Mutating a nanobody against dTDP-4-keto-6-deoxy-D-glucose epimerase

The target is dTDP-4-keto-6-deoxy-D-glucose epimerase from the Microgenomates group: MTMIMTQFYHPIPDLEIKNGIYKTKIDGLYFVSSQLHEDSRGFFAELCKIPSLNEILDKPFIIKQINHAHSQTYVVRGMHAESWRKLVAIVKGTAFCALVDIRPDSLTFKQVEIFNLGPQALYGCLFVPIGVANSIAVEKDEVEYLYFVDALYKDRNPKGDQAISLFDPDLQIPWPIEKEKMIISERDQKSVQLRDLYPEKF

The starting nanobody, numbered sequentially rather than by an antibody scheme, is: QVQLVESGGGLVQPRGSLRLSCAASGFTSSIYIISWYRQAPGKEREMVSTIYYYTGITNYSDSVKGRFTISRDNAKNTVYLHMNSLKPEDTAVYYCNAFTGGGFPWGQGTQVTVSS

Folding the sequences together gives this model.
């Protein structure tokens, strides 16, 4: 039996829009590559040149808030589609990241893209448009996760926020952590299935 | 700056096996992913397999899944493509490619010919 969702995202030249910014199979979700410059002290990296990102966006991404999450081993966060655009990065450690298009009118509705992100994996940022649910899973060690957003928390429309079940049977995310070991918030345990949210699309 | 050198190509009978090697050198930046591509005469170059250089996560195209295996030897900075159950349609020049975050350096290629 072939696992449909076993492939991890990898950039290829044909996916490049410009300047190290790459398409994914989800419309409006972009990978922004970052090159590590190493020396005896460690490394330096330009995570994202915002003017370069804004050259490809219909509306400029203006950072209003910066959030930081520390996640211990076996933490799984997601799957969250919030009412702001996000630029996300794993700046320490390595994370399994599944992203899903939950926009019911999108040409890429229900598409899943899976990344292995971090300085020791695929390093860079994801630009996540509104209506794309993101997640992280920490299989090993610990993770430092930064995300830059284009609204203040208080200015979001809460009705635009959605949380989709980690175990949605239509998505079949191949989590690298046994369910029994996962550390999941109460809110993420109470999330809905995609077919319950948009039954007309199934 | 990253240099890739392929080796191990040759002439092989159908259902035979070969191991290709991609030796990486000249590291001034990290390598995130190593990939094997192939280009048969008159066809466009196609991806065969990828490996995340440090984490070891692999992907395969449907045409080679179950027959080819990509692996890395940590001590030698070398990525291998183990090709089994070879078919005439596997005849191609095989290229090694890296993604470094700043570019996609290519090797020069190695010819694999599966005779009928």

All structures and binding changes described here are computed predictions, and none has been checked by experiment.

1. Y32Q/I57Y is predicted to boost binding. In CDR2, Tyr57 keeps isoleucine's contacts with target Phe8 and Asn116 and adds a hydrogen bond to target Glu139. In CDR1, Gln32 trades packing against target Leu122 and Tyr123 for a bond to the latter's backbone, while binder Ser29 and Ser30 lose contacts. Either mutation could explain the gain, and this mutant becomes the parent sequence.

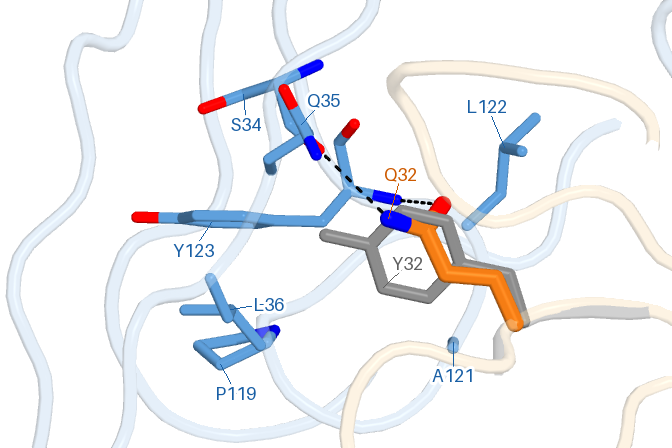
Y32Q beside target Ser34, Leu122 and Tyr123, with the old side chain in gray, the new one in orange and target residues in blue. These views use one predicted model apiece and draw its polar contacts as dashes; the text counts only contacts that most of the models share.

2. G102N gives a predicted gain. This CDR3 position only grazes target Gln35 with either residue. Elsewhere, binder Gln32 loses its bond to the backbone of target Ser34, and binder Phe99 loses contact with target Ser33. The contacts do not explain the improvement, but Asn102 joins the parent sequence.

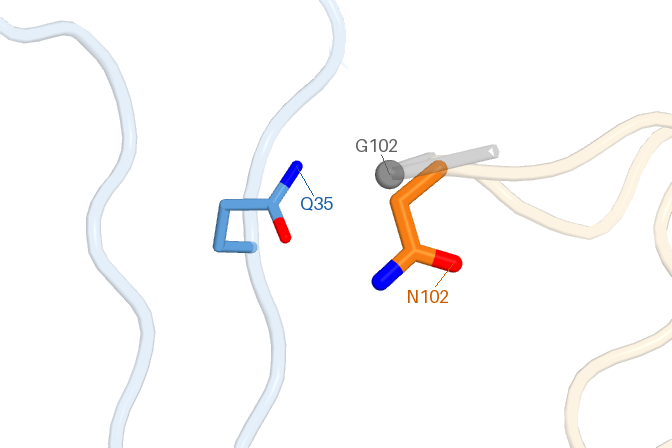
G102N beside target Gln35.

3. S35D/Y52H is predicted to diminish binding sharply. Asp35 in CDR1 gains a hydrogen bond to target His10. In CDR2, however, the parent's Tyr52 bonds to the backbone of target Tyr9 and rests against target Asn116 and Leu122. Histidine keeps none of this, probably because it lacks the reach.

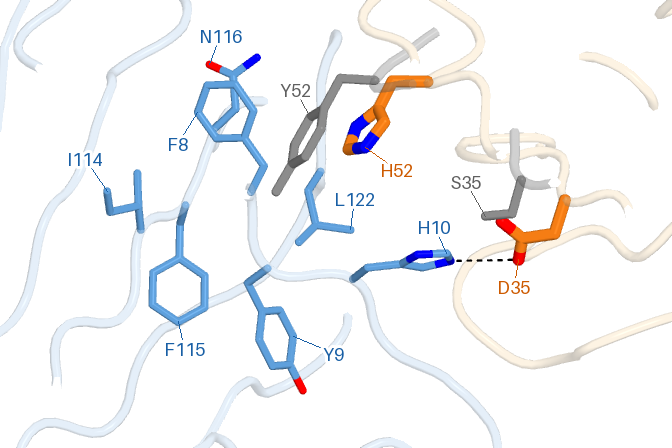
Y52H and S35D with target Tyr9, His10, Asn116 and Leu122.

4. For I33F/F104T, the predicted effect is strongly negative. In the parent sequence, Ile33 in CDR1 touches target His10, and Phe104 in CDR3 covers target Pro11, Ile12, Pro13 and Tyr22. The mutant cannot be placed reliably on the target. Threonine may be too small and polar for that hydrophobic patch, or phenylalanine may crowd the histidine.

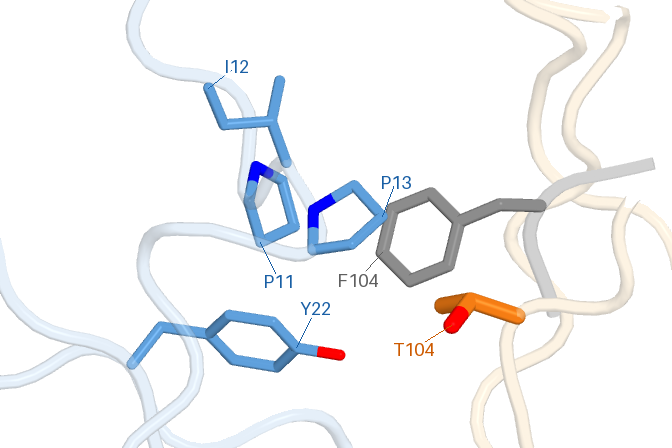
F104T with target Pro11, Ile12, Pro13 and Tyr22.

5. The I33V/Y57F/F104I mutant is predicted to bind far more weakly. It shortens binder residue 33, removes the hydroxyl that bonds to target Glu139, and takes the aromatic ring from the patch around target Pro13. Its bound arrangement is uncertain, so the new contacts are unknown and the cause stays open.

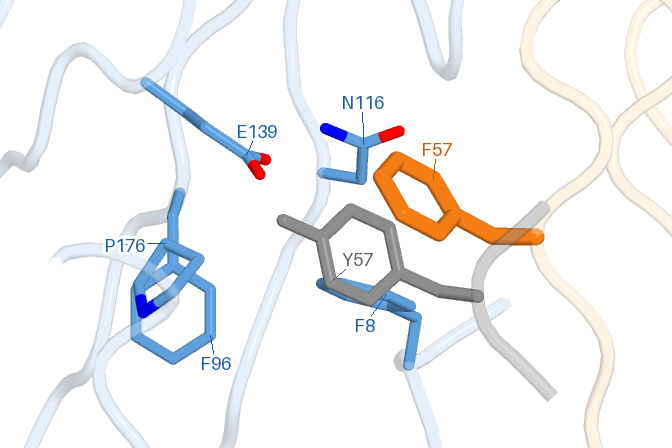
Y57F with target Phe8, Phe96, Asn116 and Glu139.

6. Y52L/N59T brings a large predicted loss. Binder Leu52 still meets target Asn116 but has no hydroxyl for the backbone of target Tyr9. Also in CDR2, Thr59 rests against target Gln7 without asparagine's bonds to the Gln7 and Phe8 backbone. This target loop seems to need well-placed polar partners.

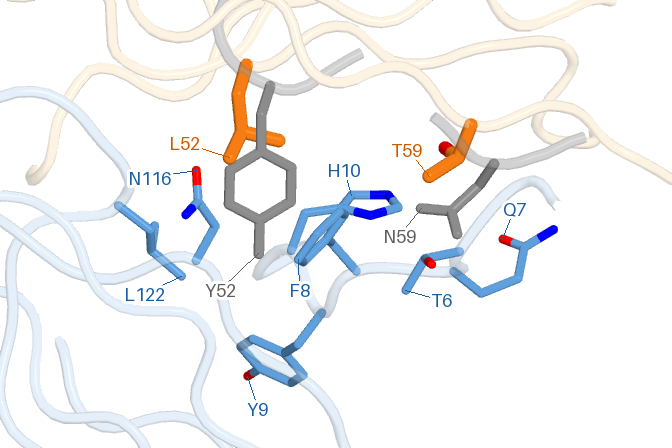
Y52L and N59T with target Gln7, Phe8, Tyr9 and Asn116.

7. I33V/Y54D/F104L is predicted to diminish binding greatly, and no dependable complex emerges. Aspartate puts a charge where binder Tyr54 lay against target Gln120, and valine trims the side chain facing target His10. Binder Leu104 stays hydrophobic but may suit the target's prolines less well than a flat ring does.

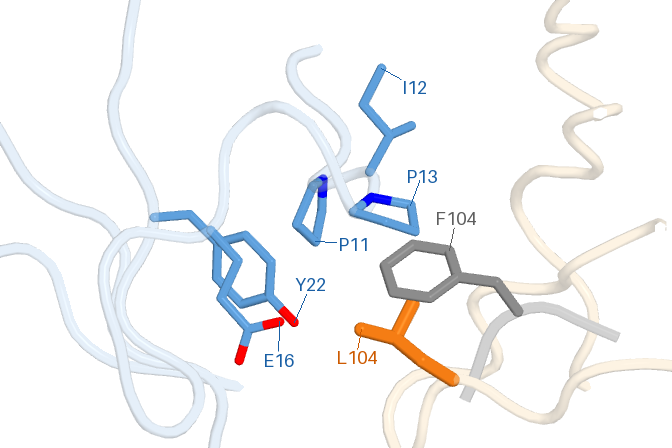
F104L with target Pro11, Ile12, Pro13 and Tyr22.

8. With Y52Q/T58V/G101P, the predicted loss is large, and the nanobody's placement is unresolved. Binder Thr58 has little contact to lose, whereas Gly101 in CDR3 makes a backbone hydrogen bond to target Ser33. Proline, which is rigid and lacks a backbone NH, could disrupt that bond. Losing the binder's Tyr52 ring is another plausible cause.

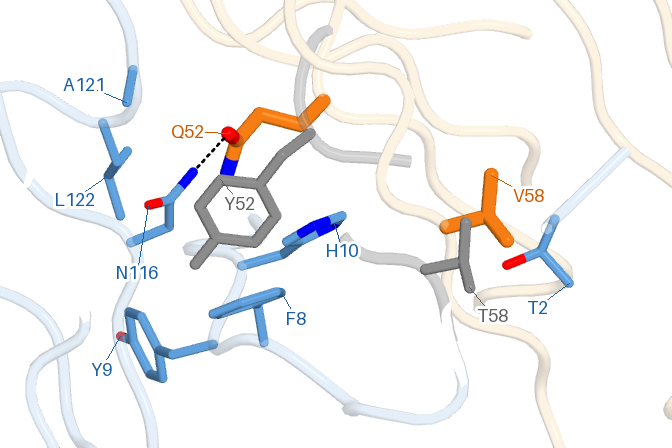
Y52Q and T58V with target Phe8, Tyr9, Asn116 and Leu122.

9. N102R/F104I has a strongly negative predicted effect. Binder Arg102 only brushes target Gln35, as asparagine does. Binder Ile104 keeps target Ile12 and Pro13 but no longer reaches Pro11 or Tyr22. Poorer coverage of this patch is the likelier explanation, although the added charge cannot be ruled out.

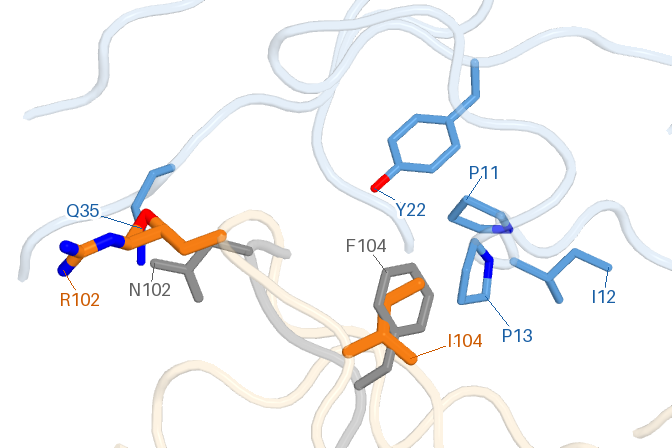
F104I and N102R with target Pro11, Pro13, Tyr22 and Gln35.

10. Y57G/F99W/F104W is predicted to bind much more weakly. Glycine removes the side chain that spans target Phe8, Phe96, Asn116 and Glu139. The tryptophans enlarge CDR3, where Phe99 already sits against target Pro11, Phe31 and Leu122. They may be too bulky, but there is no trustworthy bound structure to check.

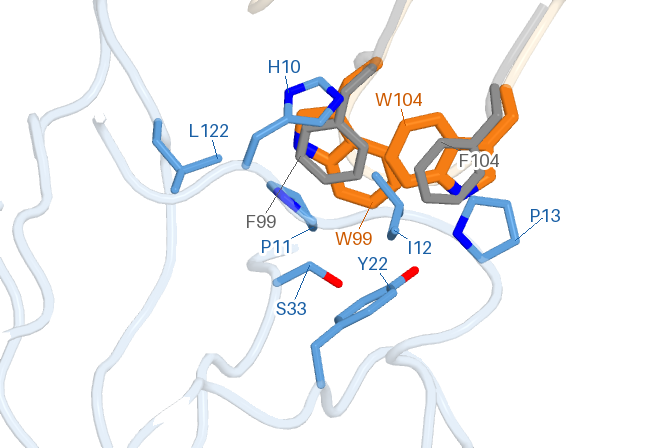
F104W and F99W with target Pro11, Pro13, Tyr22 and Leu122.

11. For I33V/T50S/T58A, the predicted effect is positive. Binder Val33 and Ser50 both stay against target His10, and the serine adds a hydrogen bond to it, while Ala58 remains peripheral. Binder Tyr52 gains contact with target Phe8 and a bond to the backbone of target Asn116. Smaller side chains may let the surfaces settle together, though no single mutation can be credited. All three enter the parent sequence.

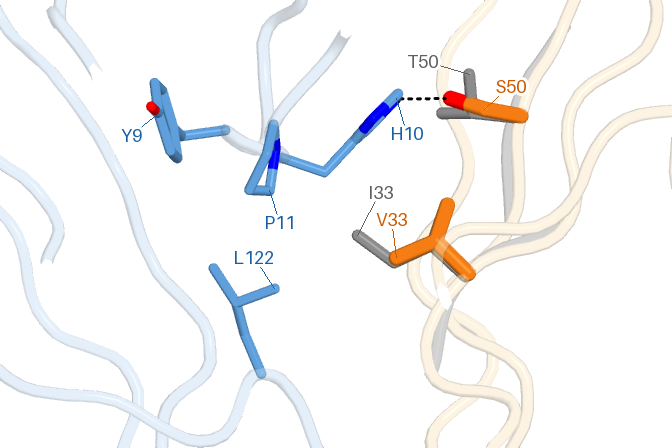
I33V and T50S with target Tyr9, His10 and Pro11.

12. Y57G/G101L produces a large predicted loss, with no convincing model of the complex. Binder position 57 gives up both its ring and its bond to target Glu139. Leucine also adds bulk where the CDR3 backbone approaches target Ser33, and there may be little room for it.

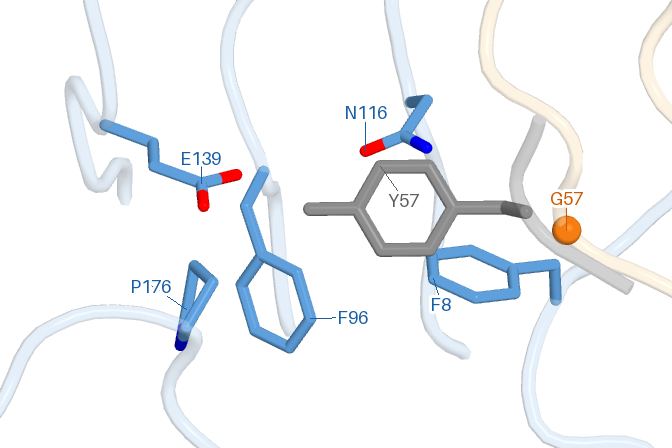
Y57G with target Phe8, Phe96, Asn116 and Glu139.

13. Y52S alone is predicted to diminish binding severely. Binder Tyr52 nestles among target Phe8, Asn116, Ala121 and Leu122 and bonds to the backbone of Tyr9 and Asn116. Serine merely skims target His10, the nanobody shifts, and binder Thr55 loses its hold on target Asn116. This mutant isolates the tyrosine's value and suggests that a hydroxyl is of little use here without the ring that positions it.

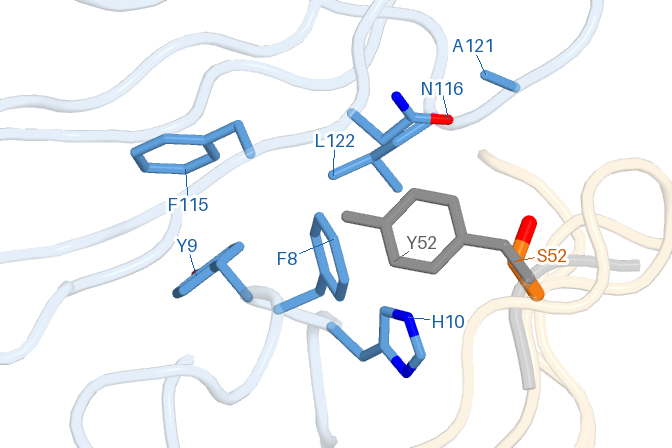
Y52S with target Phe8, Tyr9, Asn116, Ala121 and Leu122.

14. The S29P/Y52D/Y57R mutant is predicted to bind far more weakly. Binder Arg57 forms a salt bridge with target Glu139 and a hydrogen bond to target Asn116, while Pro29 in CDR1 makes no lasting contact. Binder Asp52 has only glancing contacts in the tyrosine's site. The new charge pair apparently cannot offset what is lost.

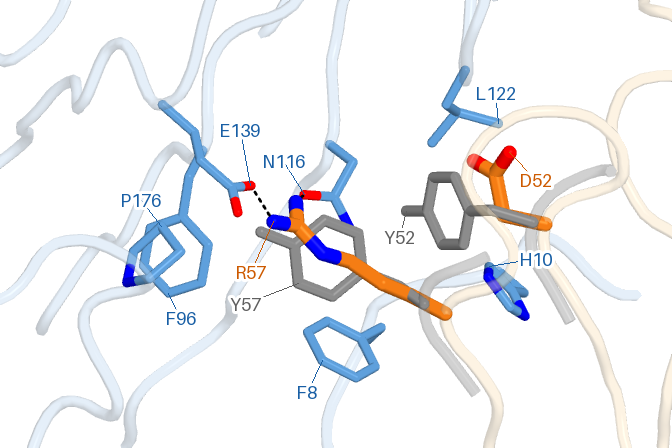
Y57R and Y52D with target Phe8, Asn116, Leu122 and Glu139.

15. Y52K/Y54L/Y57L leads to a steep predicted loss and leaves the binding geometry undefined. Binder Tyr54 is by now only marginally in touch with target Gln120, so the other mutations are likelier causes. Flexible lysine and nonpolar leucine each lack tyrosine's combination of a flat face and a polar tip.

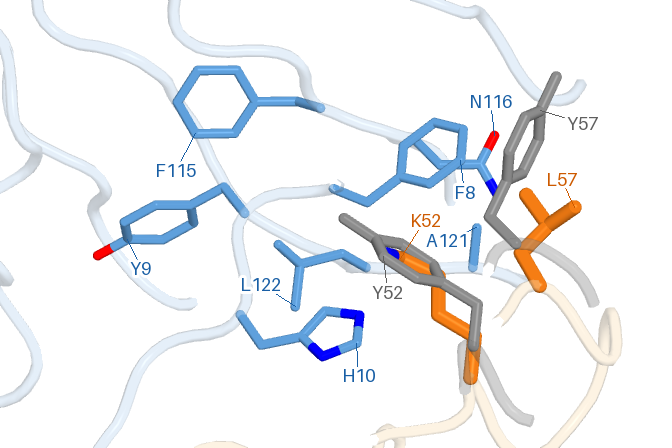
Y52K and Y57L with target Phe8, Tyr9, Asn116 and Leu122.

16. For Q32Y/Y57I/F104Q, the predicted effect is heavily negative. Restoring the starting residues at 32 and 57 removes the bonds to target Glu139 and the backbone of target Tyr123. Binder Gln104 bonds to target Tyr22 but gives up phenylalanine's hydrophobic packing, and the nanobody changes position. Both the reversions and the lost ring may contribute.

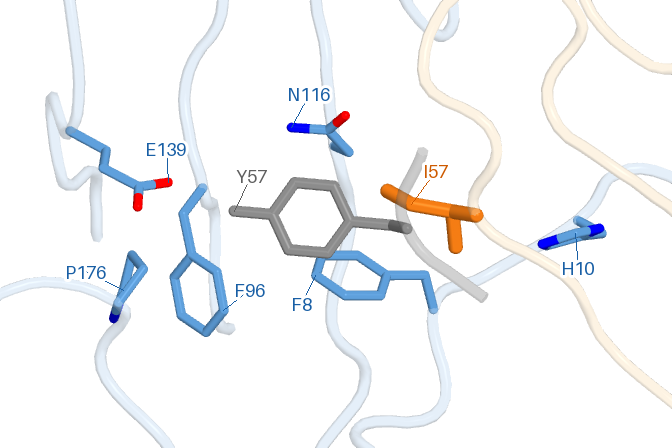
Y57I with target Phe8, Phe96, Asn116 and Glu139.

17. S35H is predicted to diminish binding. Binder His35 presses against target His10 and hydrogen bonds to it, where serine hardly reaches. However, binder Ser50 loses its own bond to that histidine, and binder Tyr52 loses contact with target Phe8. The larger residue seems to disturb a better arrangement, and the parent sequence stays unchanged.

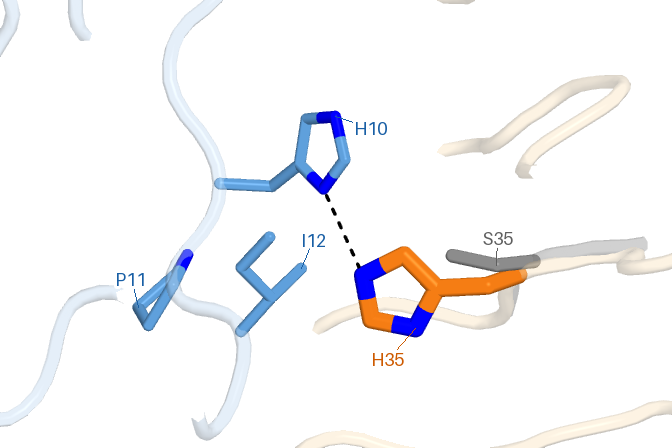
S35H with target His10, Pro11 and Ile12.

The best design is mutant 11, which carries Y32Q/I33V/T50S/I57Y/T58A/G102N and is predicted to bind much more tightly than the starting nanobody: QVQLVESGGGLVQPRGSLRLSCAASGFTSSIQVISWYRQAPGKEREMVSSIYYYTGYANYSDSVKGRFTISRDNAKNTVYLHMNSLKPEDTAVYYCNAFTGNGFPWGQGTQVTVSS

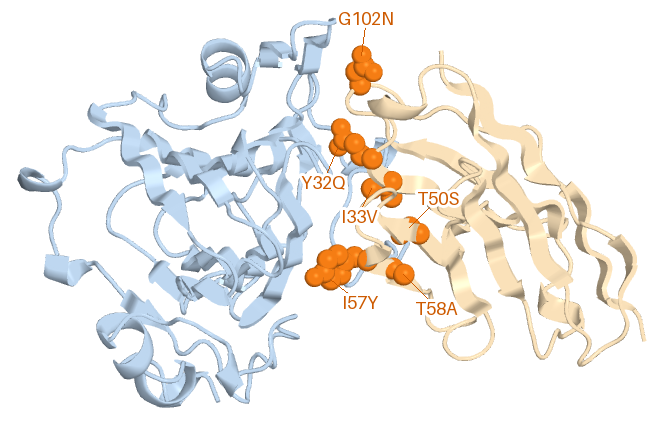
The final complex, with the target in pale blue, the binder in pale orange and side chains that differ from the start as orange spheres.

Against this target, the predictions favor aromatic side chains backed by well-placed hydrogen bonds. The clearest case is binder Tyr52, which fills the space by target Phe8, Asn116 and Leu122 while bonding to the target backbone. With less certainty, since they change only alongside other residues, they also favor binder Tyr57 reaching target Glu139, binder Asn59 along the backbone of target Gln7 and Phe8, and binder Phe104 over the patch formed by target Pro11, Ile12, Pro13 and Tyr22.

Around target His10, the favored binder residues are small: Val33, Ser35 and Ser50. The binder's Met47 and Phe99 supply further hydrophobic contact, while Gln32, Thr55 and the Gly101 backbone add hydrogen bonds. Binder Asn102 is favored for reasons the contacts do not reveal. The changes to avoid are replacing the aromatic residues at 52, 57 and 104, and adding a hydrogen bond or salt bridge at the expense of the contacts around it.